# Mutating a minibinder against a Frankiaceae antibiotic biosynthesis monooxygenase

Target, an antibiotic biosynthesis monooxygenase from Frankiaceae: MVVVTRLRVPPGDAGTFRERAERALAVLAGERGYRWARLGRAVDDPELWMITSEWDGVGAWRRALSAFDVRMELTPLMAYAVDEPGAFEVLLAHDAAGGPARRGGSDLAADAATAAPGGGPSR

Starting minibinder: MSEEEEELDRRYREFLKGILEPMRKDPKAWERIPAFQKYFEIESENLKFVMRGEKMEVEFKDKGKKIIANSGEEVKERLDEILEALES

Computed backbone of the complex, before any changes:
């Protein structure tokens, strides 16, 4: 599955945002089921940023969101998030390496709507 | 205070600074944080922060100070007061 979060960051906040985002990606990389992540900025809009990541499944993503370090580093970034769905099942994937196309289906749980970062941390 | 409790307190203070600064320019920023939509709480030896719906409560136990805001606009109005309390 893939997570895509677009974020609107005022220019005065960009430096601090980038530092927090880099820490958040480092923390995500330690979680089980992590595949990769990218931090990007729109080519034509310096205020529009993107964090995207791929996970083995929705369960892995939800467990990562529950981790203390992920909650502490990722939740503050979400204050800049564009209000839109960010969790996507991957139905088809193609790689530049020329391997066969991979197809997938939904592995969503009944509570998928509560899977966003920082979903009710206990502390 | 133990080293573990000091570290937890430090981590929570950094967390609060991170969620508060966006409120300076956008008092609706917290509406986009899914964790804050029902109930959210963190507590260390010297600090407690609670969100219930739109109501925010932060307590600085070591200072005997409690700040309550009933909306994002009220958080923005008291932002510098909260940030100053976090620094000391």
């Amino acid at each position: 599955m893939v997570v895509v979060t677009r974020l609107r960051v005022p220019p005065g906040d960009a430096g601090t945002f980038r530092e927090r985002a880099e820490r958040a990606l480092a923390v995500l990389a330690g979680e089980r089921g992590y595949r990769w992540a990218r931090l990007g900025r729109a080519v034509d809009d310096p205020e529009l940023w993107m964090i995207t990541s791929e996970w083995d499944g929705v369960g892995a993503w939800r467990r990562a969101l529950s981790a203390f370090d992920v909650r502490m580093e990722l939740t503050p970034l979400m204050a800049y998030a564009v209000d839109e769905p960010g969790a996507f099942e991957v139905l088809l994937a193609h790689d530049a390496a020329g391997g066969p196309a991979r197809r997938g289906g939904s592995d969503l749980a009944a509570d998928a709507a509560t899977a966003a970062p920082g979903g009710g941390p206990s502390r | 205070m133990s080293e573990e409790e000091e570290e937890l307190d430090r981590r929570y203070r950094e967390f609060l600074k991170g969620i508060l600064e966006p409120m300076r320019k956008d008092p609706k920023a917290w509406e986009r944080i899914p964790a804050f939509q029902k109930y959210f709480e963190i507590e260390s030896e010297n600090l407690k922060f609670v969100m219930r719906g739109e109501k925010m409560e932060v307590e600085f136990k070591d200072k005997g100070k409690k700040i309550i805001a009933n909306s994002g606009e009220e958080v923005k109005e008291r932002l510098d007061e909260i940030l100053e309390a976090l620094e000391s």

All structures and binding effects described here were computed, not measured.

## Tyr12 to Asp

Mutating Tyr12 to Asp in the binder's first helix was predicted to destabilize the complex severely, so the starting design remained the baseline. The tyrosine had rested against target Phe68 and Met72, whereas the mutant could not be placed reliably. A short, charged side chain was probably a poor partner for these nonpolar residues.

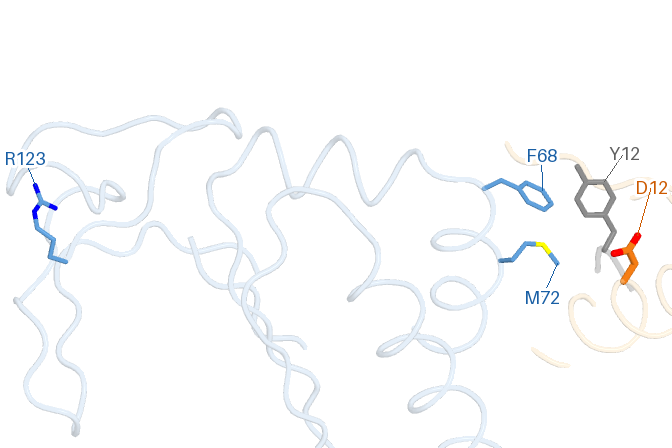
Binder Tyr12 (gray) to Asp (orange), with target Phe68, Met72 and Arg123 in blue. These views use one predicted model apiece and draw its polar contacts as dashes; the discussion ignores those that don't recur across predictions.

## Lys25 to Ile

With Lys25 to Ile, farther along the same helix, the modelled interaction got weaker, and the mutation was dropped. Both side chains contacted target Pro10, but the binder shifted. Among other changes, it gained contacts with target Met78 and Leu65, while binder Leu8 left target Phe68 and binder Arg32 left target Asp83. This mixed exchange offered no single explanation.

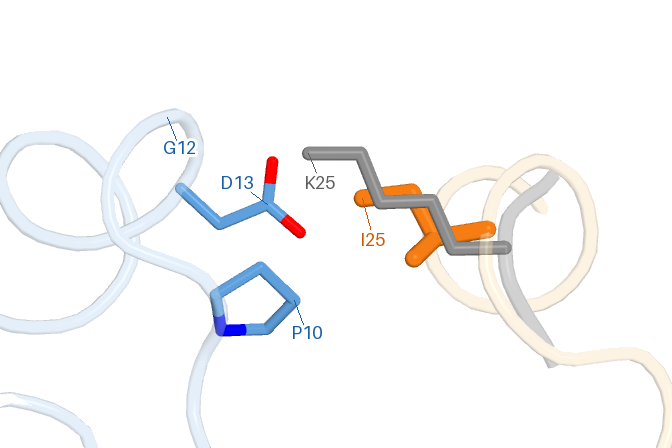
Binder Lys25 to Ile, with target Pro10, Gly12 and Asp13.

## Gly18 to Gln

Gly18 to Gln, also in the first helix, was computed to be unfavorable and was not kept. Glycine had only grazed target Arg20 and Pro76, while glutamine lay against both. The added contact did not explain the loss, though confining a flexible polar side chain may have carried a cost.

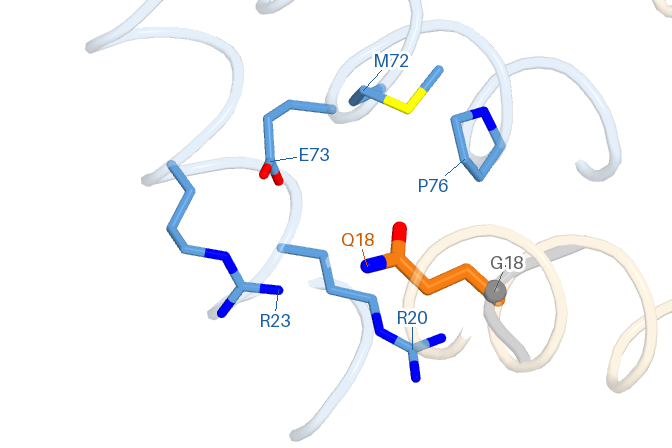
Binder Gly18 to Gln, with target residues including Arg20 and Pro76.

## Phe15 to Trp

A large predicted loss followed Phe15 to Trp in the first helix, leaving the baseline unchanged. Phenylalanine had nestled against target Met72, Thr75 and Pro76, but no dependable bound arrangement emerged with tryptophan. The larger ring system may not have fitted the available space.

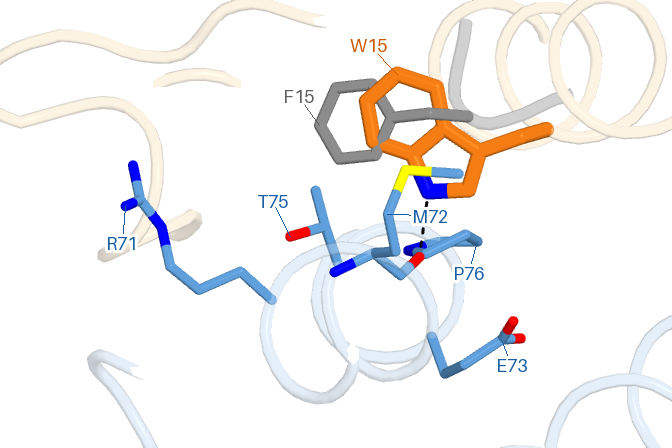
Binder Phe15 to Trp, with target residues including Met72, Thr75 and Pro76.

## Phe15 to Arg

At the same position, Phe15 to Arg was predicted to be damaging and was discarded. The binder adopted a different pose, in which arginine contacted target Phe68 and formed a salt bridge with target Asp69. That charge pair apparently could not compensate for losing the ring's fit against target Met72, Thr75 and Pro76.

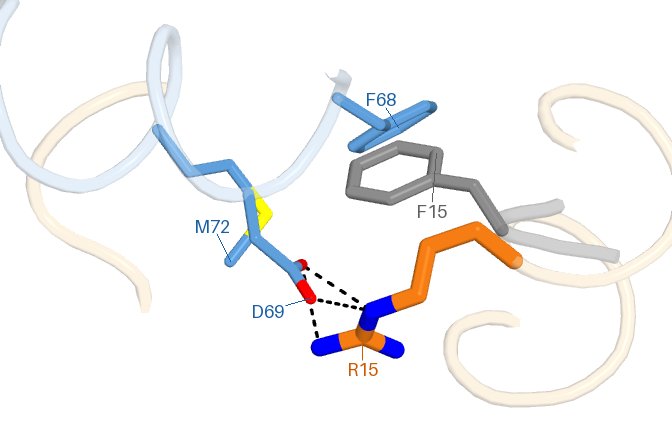
Binder Phe15 to Arg, with the old binder overlaid on the new pose beside target Phe68, Asp69 and Met72.

## Ile19 to Tyr

Ile19 to Tyr, one helical turn along, made the modelled interaction much weaker, so isoleucine stayed. It had sat against target Pro76, and the mutant had no convincing docked position. A long aromatic side chain was plausibly too bulky here.

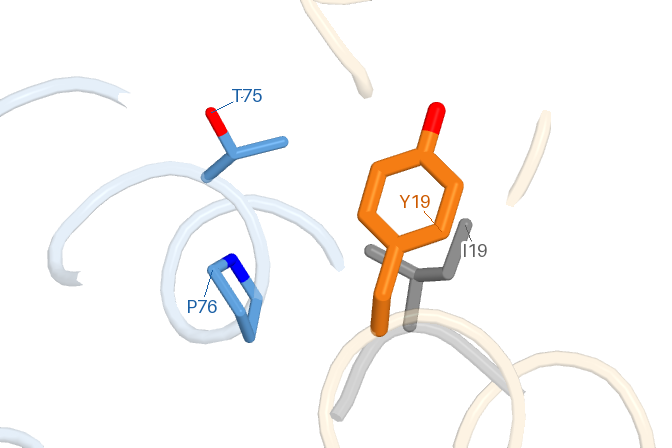
Binder Ile19 to Tyr, with target Thr75 and Pro76.

## Ile33 to Asp

In the binder's second helix, Ile33 to Asp was computed to be highly unfavorable and was rejected. Isoleucine had covered target Met78 and Ala79; with aspartate, the binder's placement became uncertain. Burying a carboxylate there would probably strip away its water without supplying a charged partner.

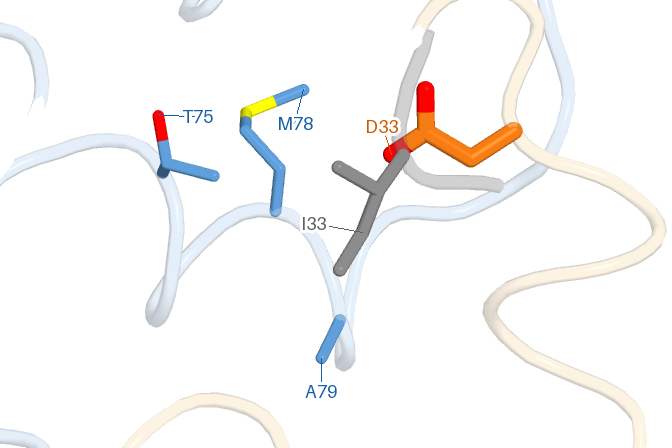
Binder Ile33 to Asp, overlaid on the baseline pose, with target Thr75, Met78 and Ala79.

## Lys17 to Asn

Back in the first helix, Lys17 to Asn gave a predicted gain and became the new baseline. Both side chains merely brushed target Arg20, but the binder shifted. Binder Glu14 and Lys25 formed salt bridges with target Arg23 and Asp13, respectively, and binder Ile19 reached target Thr75. Binder Glu21 also no longer sat near the like-charged target Asp13.

Improved charge pairing may have outweighed the contacts lost between binder Leu8 and target Phe68, and between binder Arg32 and target Asp83. Why asparagine prompted the shift was unclear.

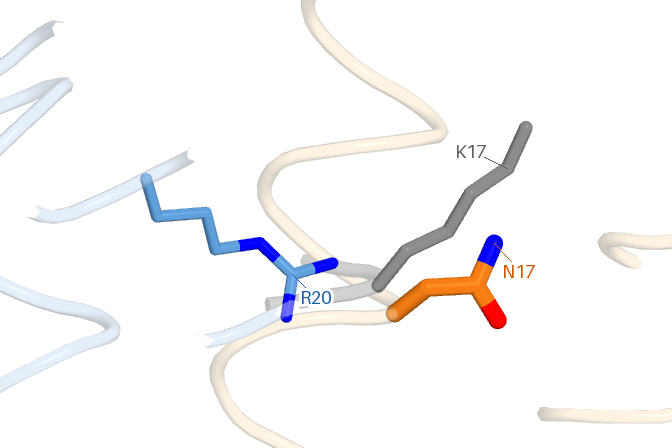
Binder Lys17 to Asn, with target Arg20.

## Gln37 to Leu

Gln37 to Leu, in the loop after the second helix, was predicted to be tolerated, with no clear change, and was not adopted. Glutamine had hydrogen-bonded to target Arg71 and Thr75. Leucine gave up those bonds but still leaned on both residues and reached target Met78.

Nearby, the backbone of binder Phe36 gained a hydrogen bond to target Arg71, while binder Arg32 lost its bonds to the target backbone. The gains and losses seemed to cancel.

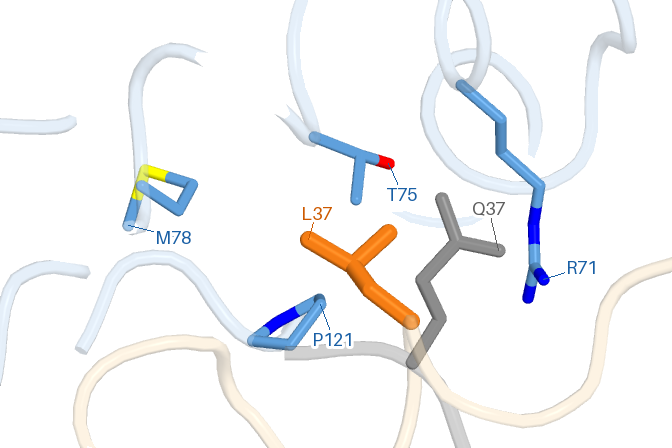
Binder Gln37 to Leu, with target residues including Arg71, Thr75 and Met78.

## Gln37 to Ala

Shortening the same loop residue, Gln37 to Ala, was predicted to destabilize the complex greatly, and glutamine was retained. Alanine touched only target Thr75, and binder Phe36 lost contact with target Leu74 and Thr75. Leucine had also lacked glutamine's hydrogen bonds, so the comparison suggested that lost bulk was the main problem.

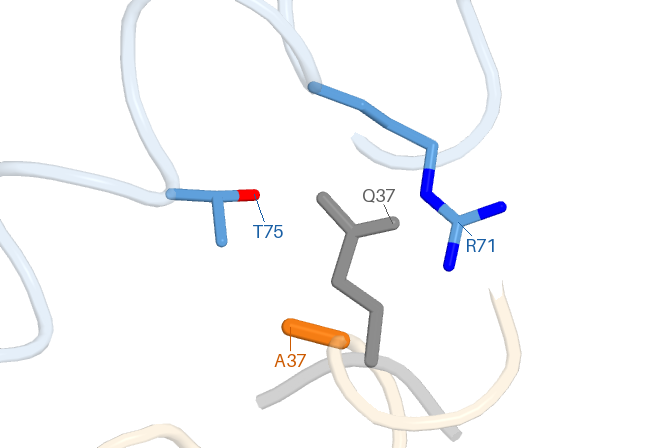
Binder Gln37 to Ala, with target Arg71 and Thr75.

## Phe15 to Leu

The modelled interaction got far weaker with Phe15 to Leu in the first helix, and the baseline stood. Leucine still met target Met72 and Pro76 but missed Thr75, and the salt bridge from binder Glu14 to target Arg23 disappeared. Alongside the tryptophan and arginine mutants, this implied that phenylalanine's size and shape mattered beyond its hydrophobicity.

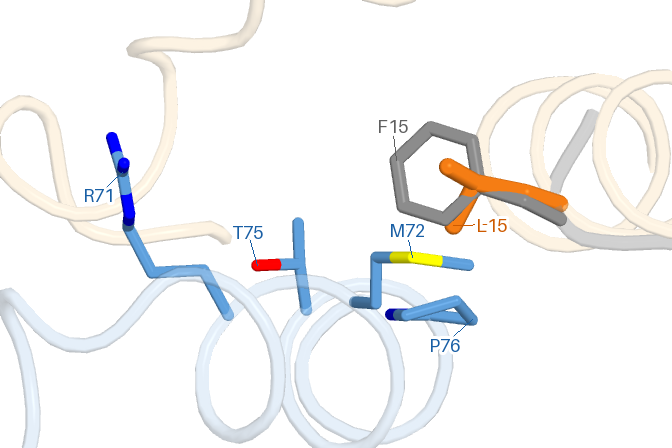
Binder Phe15 to Leu, with target Arg71, Met72, Thr75 and Pro76.

## Pro22 to Trp

Pro22 to Trp, late in the first helix, was predicted to be very damaging and was set aside. Proline had tucked against target Ala79 and Tyr80, whereas the mutant yielded no trustworthy complex. The chains probably approached too closely here to admit tryptophan, although removing proline could also have reshaped the helix.

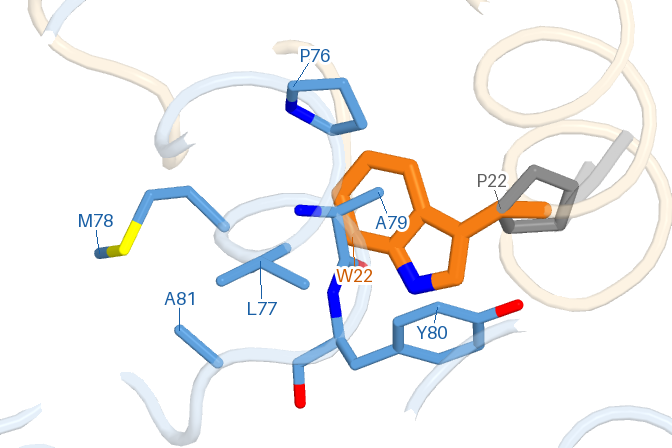
Binder Pro22 to Trp, overlaid on the baseline pose, with target residues Pro76 through Ala81.

## Phe40 to Leu

On the binder's first strand, Phe40 to Leu brought a predicted loss and was not carried forward. The ring had spanned target Phe68, Arg71 and Met72, while leucine made only glancing contact with Arg71. The smaller side chain apparently lacked the reach to cover this patch.

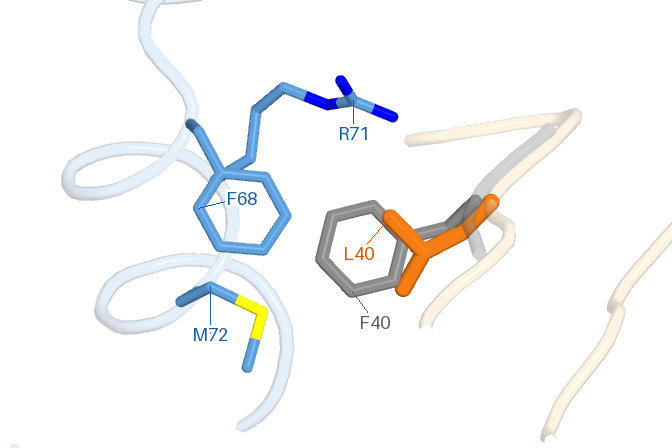
Binder Phe40 to Leu, with target Phe68, Arg71 and Met72.

## Glu14 to Asp

Glu14 to Asp, in the first helix, was predicted to stabilize the complex and joined Asn17 in the baseline. Glutamate had formed a salt bridge with target Arg23. Aspartate preserved it and also paired with target Arg20, to which its backbone made a hydrogen bond. Because the charge was unchanged, the benefit probably came from geometry, with the shorter side chain better placed to engage both arginines.

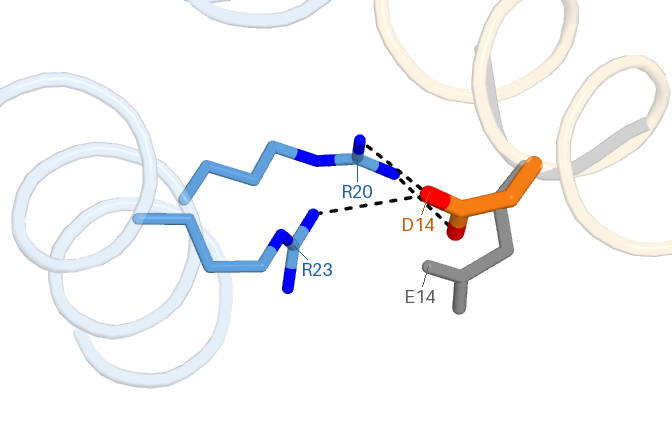
Binder Glu14 to Asp, with target Arg20 and Arg23.

## Ile19 to Ser

The first-helix mutation Ile19 to Ser was computed to be strongly unfavorable and was dropped. Isoleucine had pressed against target Thr75 and Pro76, but serine only skimmed them and target Ala79. Taken with the tyrosine mutant, this pointed to a need for a medium-sized nonpolar side chain.

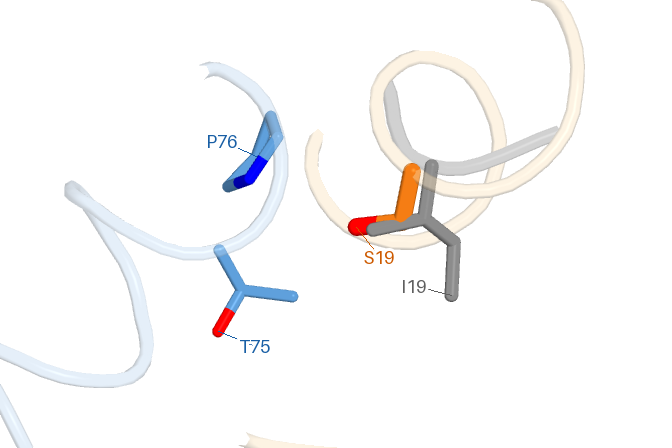
Binder Ile19 to Ser, with target Thr75 and Pro76.

## Leu8 to Lys

Leu8 to Lys, early in the first helix, left the modelled interaction essentially unchanged and was not adopted. Neither side chain made lasting contact with the target, which probably explained why the added charge mattered so little.

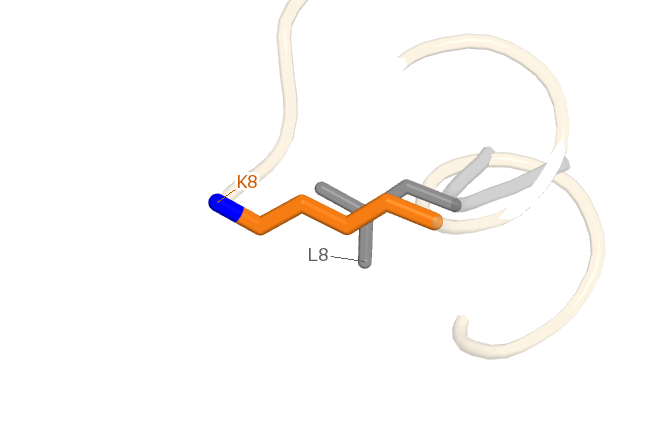
Binder Leu8 to Lys, with no target residue near enough to be drawn.

## The final design

The best design carried Lys17 to Asn and Glu14 to Asp. It showed a large predicted gain over the start, and its interface was modelled with confidence.

Final minibinder: MSEEEEELDRRYRDFLNGILEPMRKDPKAWERIPAFQKYFEIESENLKFVMRGEKMEVEFKDKGKKIIANSGEEVKERLDEILEALES

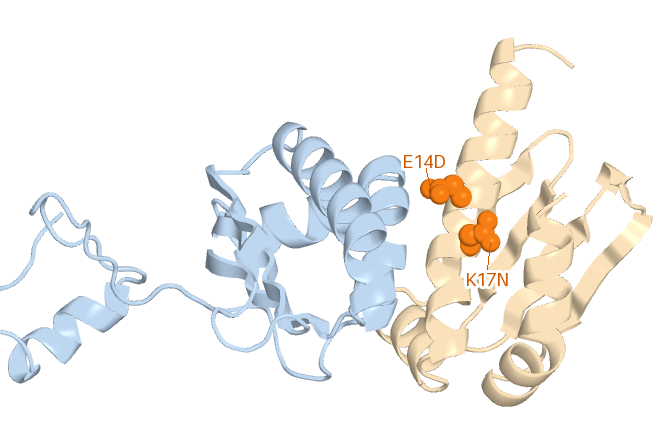
The final complex, with the target pale blue, the binder pale orange and the mutated side chains, Asp14 and Asn17, as orange spheres.

## What this target wants from a binder

The predictions favored closely fitted nonpolar side chains along the target's helical surface from Phe68 to Tyr80. On the binder, that meant aromatic rings at Tyr12 and Phe40, phenylalanine in particular at position 15, medium-sized hydrophobic residues at Ile19 and Ile33, and compact Pro22. Position 37 appeared to need enough bulk to reach target Arg71, which either glutamine or leucine supplied.

Around this core, the models favored complementary charges, especially binder Asp14 against target Arg20 and Arg23. Binder Lys25 paired with target Asp13, and binder Arg11 with target Asp69 and Glu73. Binder Arg32 and Phe36 also made contacts but, like Arg11, were never mutated, so their importance remained untested.

The predictions argued against putting charges on the nonpolar patch, forcing larger rings into binder positions 15, 19 and 22, or trimming side chains at 15, 19, 37 and 40 until they lost contact. They favored an intact core with small adjustments at its polar edge.